The target is a type-4 uracil-DNA glycosylase from a Planctomycetota bacterium: MDSAVPSSANPAPSSAAPTTLEAVRSQAAACQDLDILRAAVATCRACGLCETRTQTVFADGDGSAGILFIGEAPGANEDEQGVPFVGRAGKLLTDIITKGMGLERERVAIANILKCRPPENRDPSTQEKRTCTPWLDRQIELLAPRVVIPLGKHASGHILGSDAAMGAMRGRIHELENGVRVVPTYHPAYLLRSPGQKKACWEDIKLAMSVV

The starting design is a 93-residue minibinder: QPLSDEALLARLKAEARSGKFSEHLPPGITAEQLGRVLARFREEAKGDPALERFYREQLQDLGEIFRASEAMSESEAEAEENRRLREVVRRLQ

Here is the predicted structure of the unmutated complex.
């Protein structure tokens, strides 16, 4: 029997549910691994979406392939299951990963800007995104992806700090000031309705794979 | 001609009864219209396990899909107009 080192050397972050943007920032910065961060996110009450969600939707996959997909917010299926991208659009994303990229879904990371579902499918507000973003920023830090692939105009614009149309952002590699590589592409929900754009999405995916 | 809310609801109920969802809704249906019709479908499905299952499996995320598609289509139209303007400028040089 080994003499295990007591776990007190890695104290848990504050157990109090964050109720403000400042608390979200502080707790996110204190989380030193993804399991601790997931636990903190699960308690979050910093924006009004906590009142209507079933549960938070943190992420899926371990990111060992160096790829992080980022959507905007959980939908109804995601809220119910606690896993991002599991509805019809999520199934197309899974096909892109497994059949197109030849990767197990478990080896990429998948997350959203928001961890809580906006009610009635409404778009997230600017304040909701601002309040929730420190969780995502910490996920990116801890995952340290080789490439981030934002899905759709809103996620792409959020990551790049841009109001540009999707056609102006996709099709190339961006590099953020912190060195993170970003390859935006169409949201899978758009591709379900506009399958002629699947070729362009595939070109973006190949571009992202070229830097991994 | 866009379908009325009643016609769209009737179509979805018919597909639920047949067990086949075509996923090819007629053109002209907006996310707003679909949201109203899906809310009505959900209410009318209460107490009918087959309709509740159909809603959960086939319809629940459809409003999200339409909303995301509408936002992206507006973005694509904007990008196409910018490409056209750049081409006009290029030709004038």
């Amino acid at each position: 029997m080994d003499s295990a080192v007591p776990s007190s050397a890695n104290p848990a972050p504050s157990s109090a549910a964050p109720t403000t943007l400042e608390a979200v920032r502080s707790q996110a910065a204190a989380c030193q691994d993804l399991d601790i961060l997931r636990a903190a996110v699960a308690t979050c009450r910093a924006c009004g979406l906590c009142e209507t969600r079933t549960q938070t939707v943190f992420a899926d996959g371990d990111g060992s392939a160096g790829i992080l997909f980022i959507g905007e917010a959980p939908g109804a299926n995601e809220d119910e299951q606690g896993v991002p991208f599991v509805g019809r659009a999520g199934k197309l994303l899974t096909d892109i990963i497994t059949k197109g990229m030849g990767l197990e879904r478990e080896r990429v990371a998948i997350a959203n800007i928001l961890k809580c579902r906006p009610p009635e499918n409404r778009d997230p507000s600017t304040q909701e995104k601002r309040t929730c973003t420190p969780w995502l920023d910490r996920q990116i830090e801890l995952l340290a992806p080789r490439v981030v692939i934002p899905l759709g105009k809103h996620a792409s614009g959020h990551i790049l700090g841009s109001d540009a149309a999707m056609g102006a952002m996709r099709g190339r590699i961006h590099e953020l000031e912190n060195g993170v590589r970003v390859v935006p592409t169409y949201h899978p929900a758009y591709l379900l309705r506009s399958p002629g754009q699947k070729k362009a999405c595939w070109e973006d995916i190949k571009l992202a794979m070229s830097v991994v | 001609q866009p379908l009325s809310d009643e016609a769209l609801l009737a179509r979805l109920k018919a597909e639920a009864r047949s067990g086949k969802f075509s996923e090819h809704l007629p053109p002209g249906i907006t996310a707003e219209q679909l949201g109203r019709v899906l809310a009505r479908f959900r209410e009318e499905a209460k107490g009918d396990p087959a309709l509740e299952r159909f809603y959960r499996e086939q319809l629940q995320d459809l409003g999200e899909i339409f909303r995301a598609s509408e936002a992206m289509s507006e973005s694509e139209a904007e990008a196409e107009e910018n490409r056209r303007l750049r081409e006009v400028v290029r030709r004038l040089q």

Everything said here about binding, structures and outcomes alike, comes from computational prediction rather than measurement.

The site is a mixture of helices and loops, which the starting binder meets mainly through its third helix. Binder Gln60, Asp61 and Glu64 face the region around target Ala76, Asn77 and Arg88. Binder Ile65, Phe66 and Ser69 lie against target Arg193, and farther along, binder Met72 rests among target Gly152, Met166, Tyr186 and Tyr190. Each trial makes a substitution in the working design, meaning the best design so far, and is compared with it.

Trial 1 is p.Glu70Ala, and the modelled interaction gets weaker. Binder Glu70 sits in helix 3 with no lasting contact to the target, and the alanine variant cannot be placed reliably, so the contacts do not explain the loss. Glu70 stays.

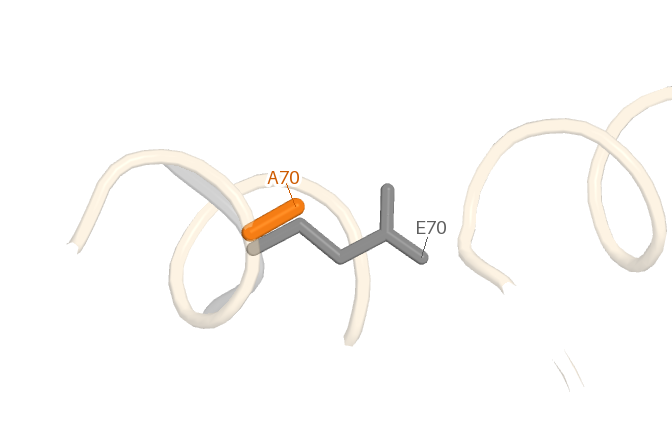
Close-up of p.Glu70Ala, with the old side chain gray and the new one orange; target residues are blue in these close-ups, but none is near enough to appear here. Each close-up shows one of several predicted models, with close polar atoms joined by dashes; the text goes by what most predictions agree on, which may be fewer bonds.

Trial 2, p.Met72Phe, is expected to give a weaker binder. The methionine, in helix 3, fits against target Gly152, Met166, Tyr186 and Tyr190. There is no dependable model of the phenylalanine complex, but a rigid ring may suit this spot less well than a flexible, unbranched chain. The substitution is dropped.

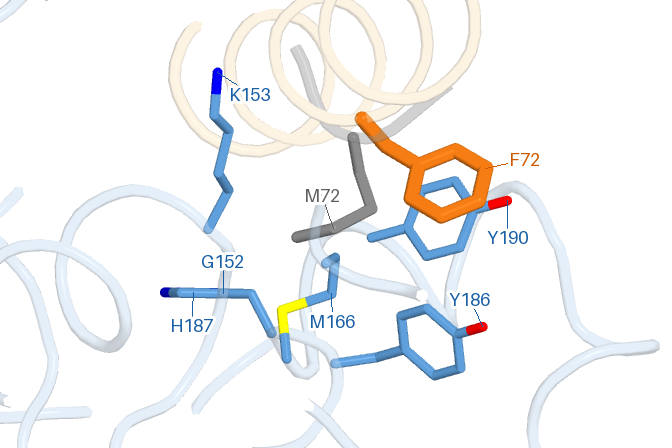
The p.Met72Phe substitution among target Gly152, Lys153, Met166, Tyr186, His187 and Tyr190.

With p.Gln60Glu in trial 3, the modelled interaction weakens. Binder Gln60 touches target Ala76 and hydrogen bonds to target Asn77 and Glu80. Glutamate has nearly the same shape, but it lacks the amide's hydrogen bond donor and would bring a negative charge close to Glu80. That is a plausible cause, although the variant's placement is uncertain. Gln60 is retained.

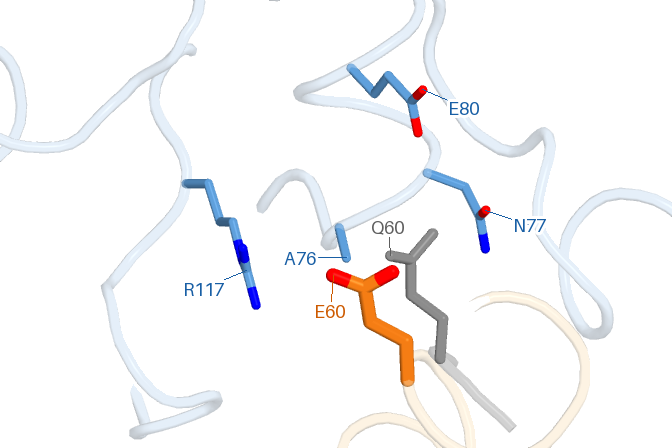
The p.Gln60Glu substitution with target Ala76, Asn77, Glu80 and Arg117.

Trial 4 makes p.Ser73Leu, and predicted binding is about the same. Binder Ser73 lies in the loop after helix 3 and has no consistent partner on the target. The prediction leaves the leucine's contacts unresolved, and with no evident gain from the added hydrophobic bulk, the working design keeps serine.

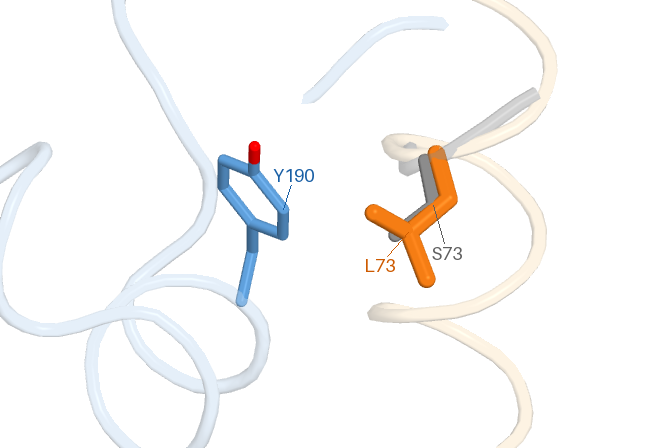
The p.Ser73Leu substitution near target Tyr190.

Trial 5 introduces p.Phe66Tyr, and the variant is expected to be a stronger binder. Both rings lie against target Arg193 from helix 3, so no new contact accounts for the gain. Aromatic faces pair well with arginine's guanidinium group, and tyrosine may do so while better suiting polar surroundings. Tyr66 enters the working design.

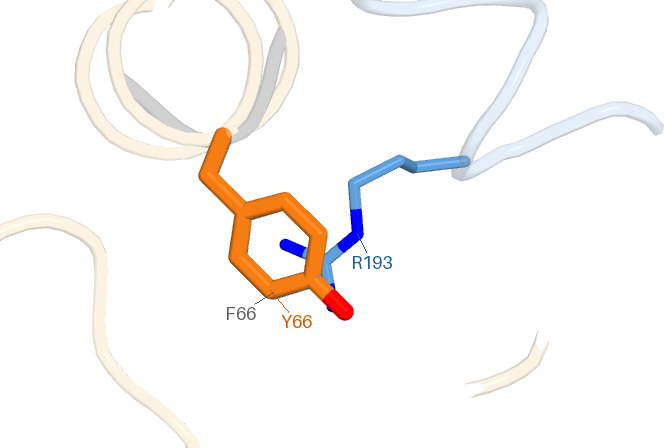
The p.Phe66Tyr substitution beside target Arg193.

In trial 6, p.Glu64Val makes the modelled interaction weaker. In the working design, Glu64 of helix 3 rests against target Gly75 and Asn121 and hydrogen bonds to Asn121 and the backbone of target Ala76. It also sits near the like charge of target Glu78. Valine, for which no reliable complex emerges, cannot form those side-chain hydrogen bonds, and their loss probably outweighs any relief from repulsion. Glu64 stays.

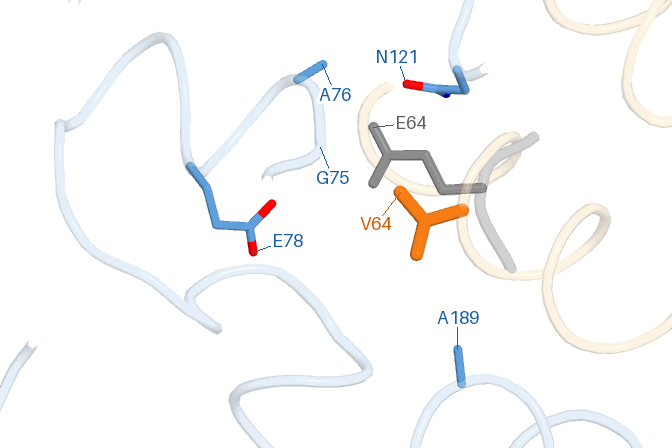
The p.Glu64Val substitution with target Gly75, Ala76, Glu78, Asn121 and Ala189.

Trial 7 is p.Ser69Trp, and a much weaker binder is expected. The small serine on helix 3 is already in contact with target Tyr190 and Arg193. The variant has no well-defined bound arrangement, and a reasonable inference is that an indole ring needs more room than this position offers. Serine is kept.

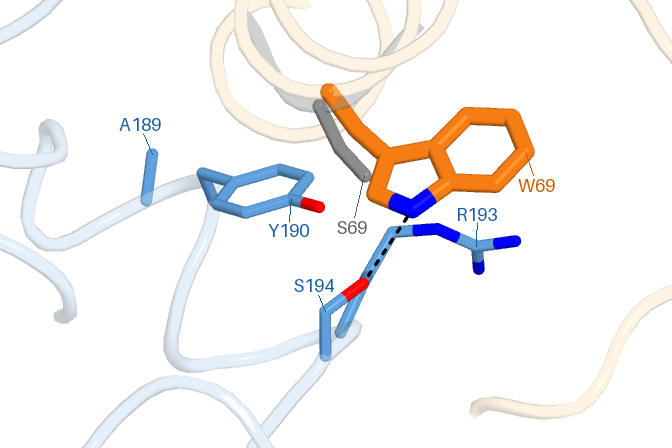
The p.Ser69Trp substitution with target Ala189, Tyr190, Arg193 and Ser194.

With p.Asp61Thr in trial 8, the modelled interaction gets much weaker. Binder Asp61, in helix 3, lies against target Arg88, forms a salt bridge with it and hydrogen bonds to its backbone. Threonine's contacts cannot be read with confidence, but it has no charge for the salt bridge, and its beta-branched shape is less favorable in a helix. Either could contribute, and Asp61 remains.

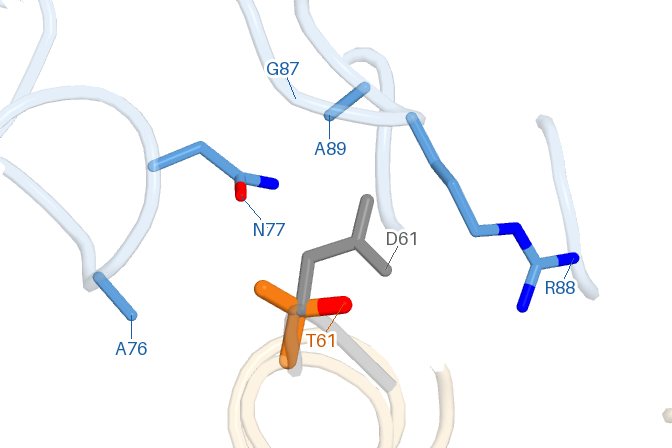
The p.Asp61Thr substitution with target Ala76, Asn77, Gly87, Arg88 and Ala89.

Trial 9, p.Arg56Ala, is expected to produce a far weaker binder. Arg56, in binder helix 3, only grazes target Asn77 and Glu80, and the variant cannot be positioned reliably. Such slight contact does not explain so large a loss, though longer-range attraction to Glu80 or a role in the binder's own fold is possible. The substitution is not kept.

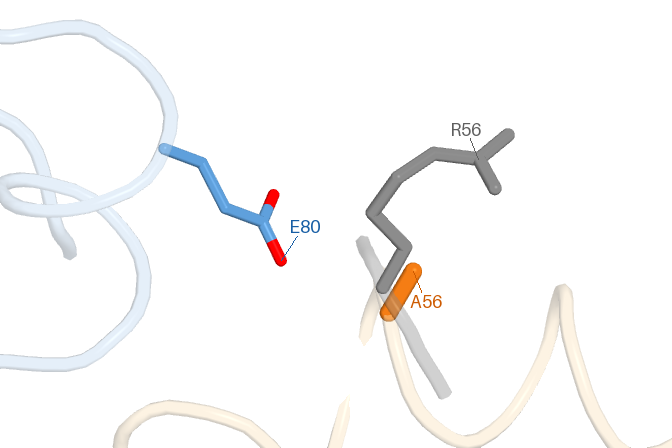
The p.Arg56Ala substitution near target Glu80.

Trial 10 puts p.Arg56Gly at the same position, and the modelled interaction is weaker than the working design's. The arginine that brushes target Asn77 and Glu80 is again removed, with no trustworthy complex to inspect. Glycine usually destabilizes helices more than alanine does, yet it costs less here, so the shared problem is more likely the missing arginine than helix propensity. Arg56 stays.

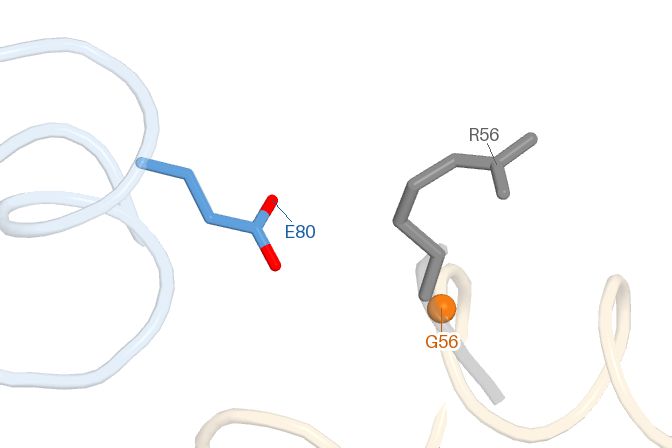
The p.Arg56Gly substitution near target Glu80.

In trial 11, p.Tyr66Lys is expected to make the binder weaker. It replaces the ring lying against target Arg193 with a flexible, positively charged chain whose placement is uncertain. Taken with the phenylalanine result, this suggests that an aromatic face suits the arginine better than another positive charge does. Tyr66 is retained.

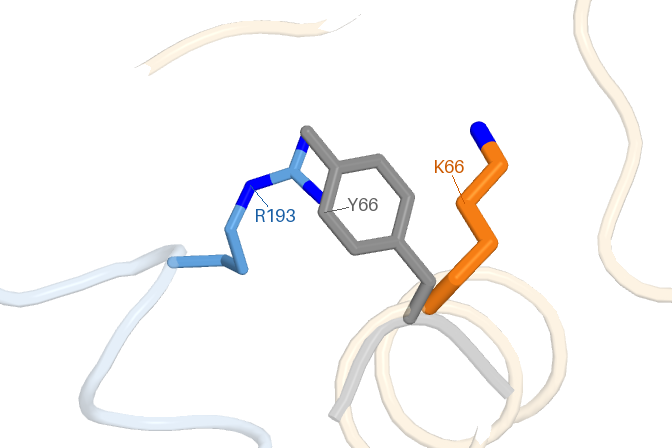
The p.Tyr66Lys substitution beside target Arg193.

Trial 12 is p.Met72Glu, and the modelled interaction gets much stronger. Glutamate preserves methionine's contacts with target Gly152, Met166, Tyr186 and Tyr190 and adds a hydrogen bond to the backbone of target Lys153. The likely advantage is a similar unbranched reach ending in a good hydrogen bond acceptor, which neither methionine nor phenylalanine supplies. The working design now carries p.Phe66Tyr + p.Met72Glu.

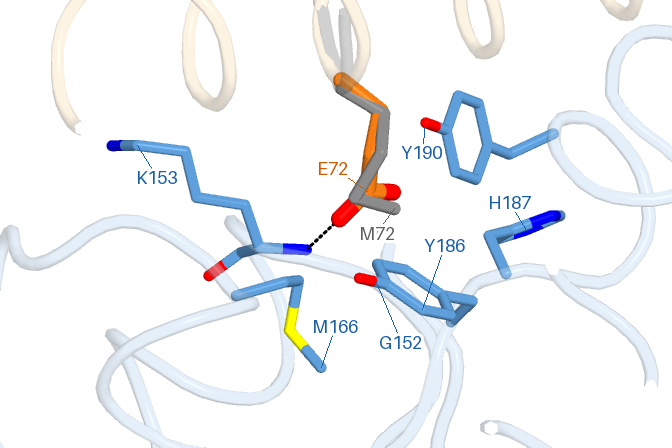
The p.Met72Glu substitution among target Gly152, Lys153, Met166, Tyr186, His187 and Tyr190.

Trial 13, p.Ala79Thr, leaves the modelled interaction essentially unchanged. Ala79, in binder helix 4, just reaches target Ala165, whereas threonine rests on target Gly167. Binder Ser75 takes over a hydrogen bond to the target Met166 backbone from binder Glu76, which bonds to target Tyr186 instead, and binder Glu72 loses its contact with that tyrosine. These exchanges appear to cancel, and Ala79 stays.

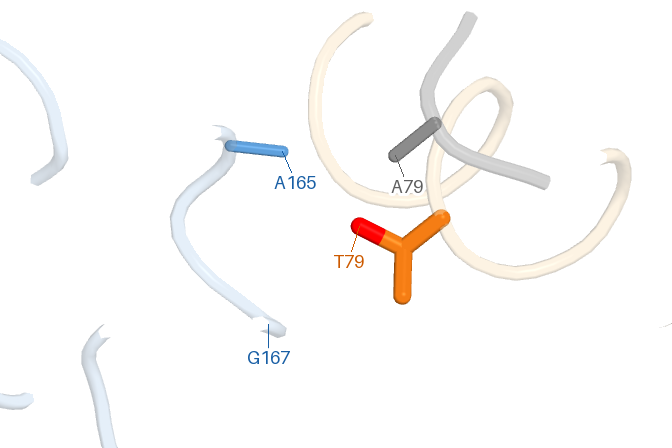
The p.Ala79Thr substitution with target Ala165 and Gly167.

With p.Glu72Val in trial 14, a much weaker binder is expected. Valine retains only the contact with target Tyr190, giving up Gly152, Met166, Tyr186 and the Lys153 backbone hydrogen bond. Elsewhere, binder Ala68 and Ser75 gain contacts, while binder Ile65, Ser69 and Glu76 lose theirs with target Ala189, Arg193 and Met166, respectively. A short, branched, nonpolar side chain apparently cannot span this patch, so the binder keeps Glu72.

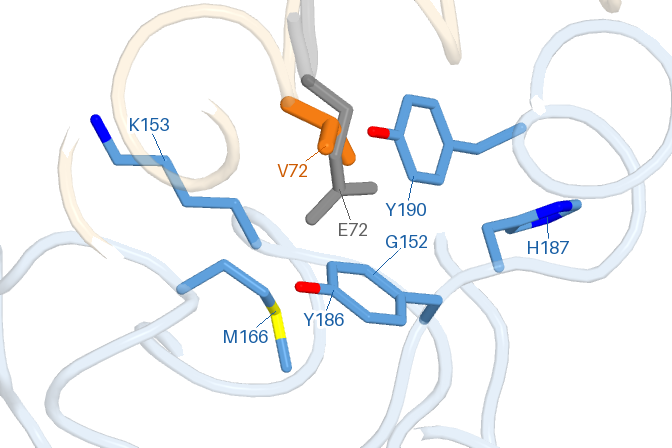
The p.Glu72Val substitution among target Gly152, Lys153, Met166, Tyr186, His187 and Tyr190.

Trial 15 makes p.Ala79Val, with no appreciable change in predicted binding. Valine turns the marginal touch on target Ala165 into a firmer contact, but binder Glu72 again parts from target Tyr186. As with threonine, a local gain seems to be offset nearby, and alanine remains.

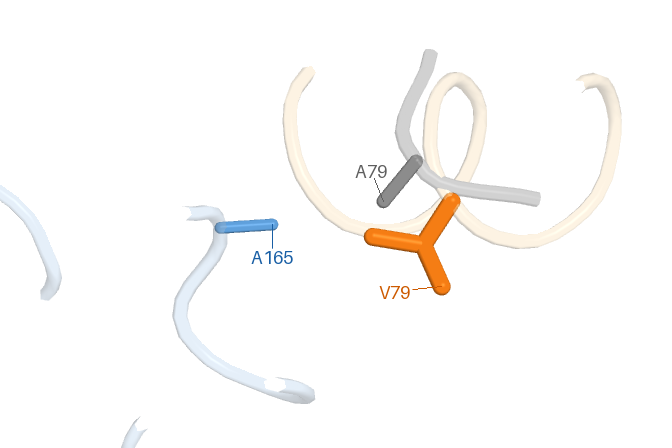
The p.Ala79Val substitution beside target Ala165.

In trial 16, p.Gln60Asp weakens the modelled interaction. Aspartate still touches target Ala76 but loses the hydrogen bonds to target Asn77 and Glu80, and a new salt bridge between binder Glu64 and target Arg117 evidently does not compensate. Both acids fare worse than glutamine here, which points to a preference for the neutral amide. Gln60 stays.

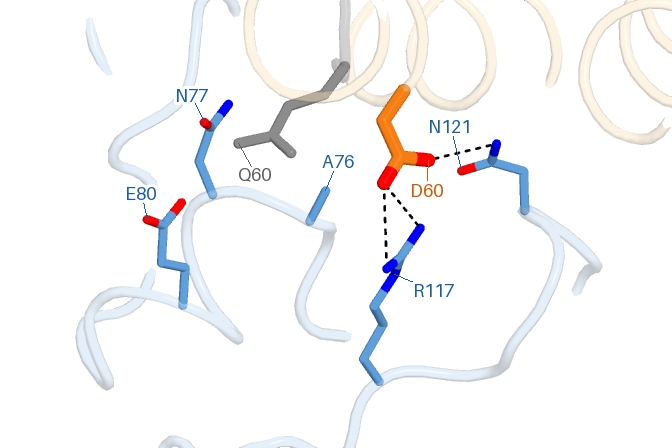
The p.Gln60Asp substitution with target Ala76, Asn77, Glu80, Arg117 and Asn121.

Trial 17 is p.Gln58Met, and the variant is expected to be a much stronger binder. Gln58, in helix 3, hydrogen bonds through its backbone to target Arg88, whereas Met58 makes no persistent target contact and the binder shifts on the site. In a binder loop, Phe21 now lies against Arg88, the Ser22 backbone hydrogen bonds to it, and Glu23 forms a salt bridge with target Lys198. Binder Asp61 loses its salt bridge and hydrogen bond to Arg88, and binder Gln60 loses its bond to target Asn77. The benefit therefore seems indirect, arising from the new arrangement, although the contacts do not show why methionine favors it. Met58 is carried forward.

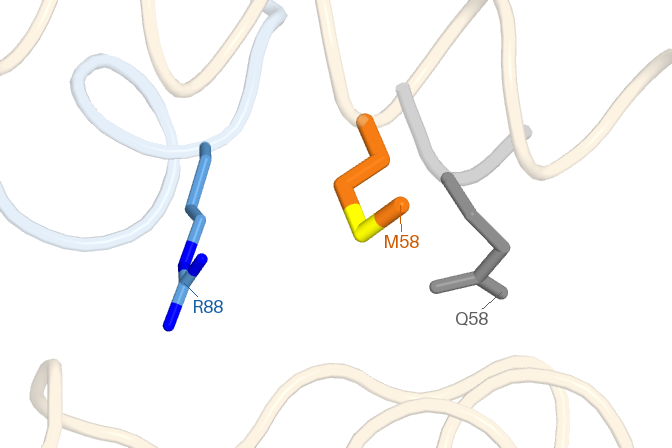
The p.Gln58Met substitution with target Arg88.

The best design overall is p.Gln58Met + p.Phe66Tyr + p.Met72Glu, which has a confidently predicted interface and is expected to be a much stronger binder than the starting design.

Its sequence is: QPLSDEALLARLKAEARSGKFSEHLPPGITAEQLGRVLARFREEAKGDPALERFYREMLQDLGEIYRASEAESESEAEAEENRRLREVVRRLQ

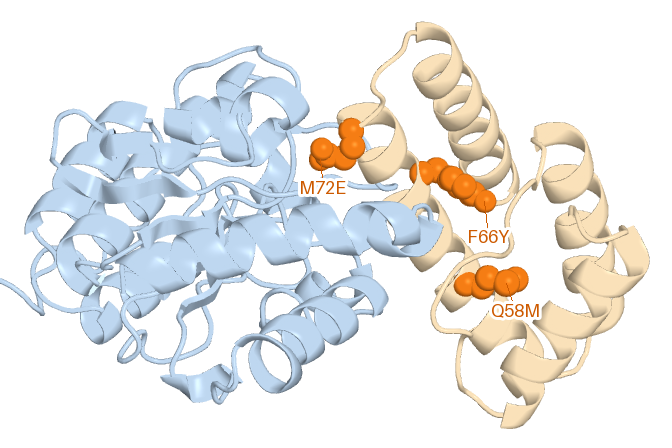
The whole final complex, with the target pale blue, the binder pale orange and the side chains of p.Gln58Met + p.Phe66Tyr + p.Met72Glu as orange spheres.

Against this target, the predictions favor an interface built on binder helix 3. Position 72 does best with glutamate, which reaches along target Gly152, Tyr186 and Tyr190 and bonds to the Lys153 backbone. Position 66 favors an aromatic ring against target Arg193, with tyrosine ahead of phenylalanine. Methionine is favored at 58, apparently for its effect on how the binder sits, with the loop from Phe21 to Leu25 engaging target Arg88, Leu192, Arg193, Pro195 and Lys198.

Several binder positions that were never varied also support the final model. Ile65, Ala68 and Ala71 provide nonpolar contacts, Arg67 and Arg86 form salt bridges with target Asp123, and Glu81 and Asn82 make polar contacts with target Arg193.

The predictions also favor keeping the binder's Arg56, Gln60, Asp61, Glu64, Ser69 and Glu70, with the caveat that all were tested before the binder shifted. They argue against phenylalanine or valine at 72, lysine at 66, an acid at 60, a bulky ring at 69, and neutral beta-branched residues in place of the acids at 61 and 64. The larger side chains tried at 73 and 79 bring no predicted gain, while trimming Arg56 or Glu70 weakens the modelled interaction even though they make little or no contact with the target.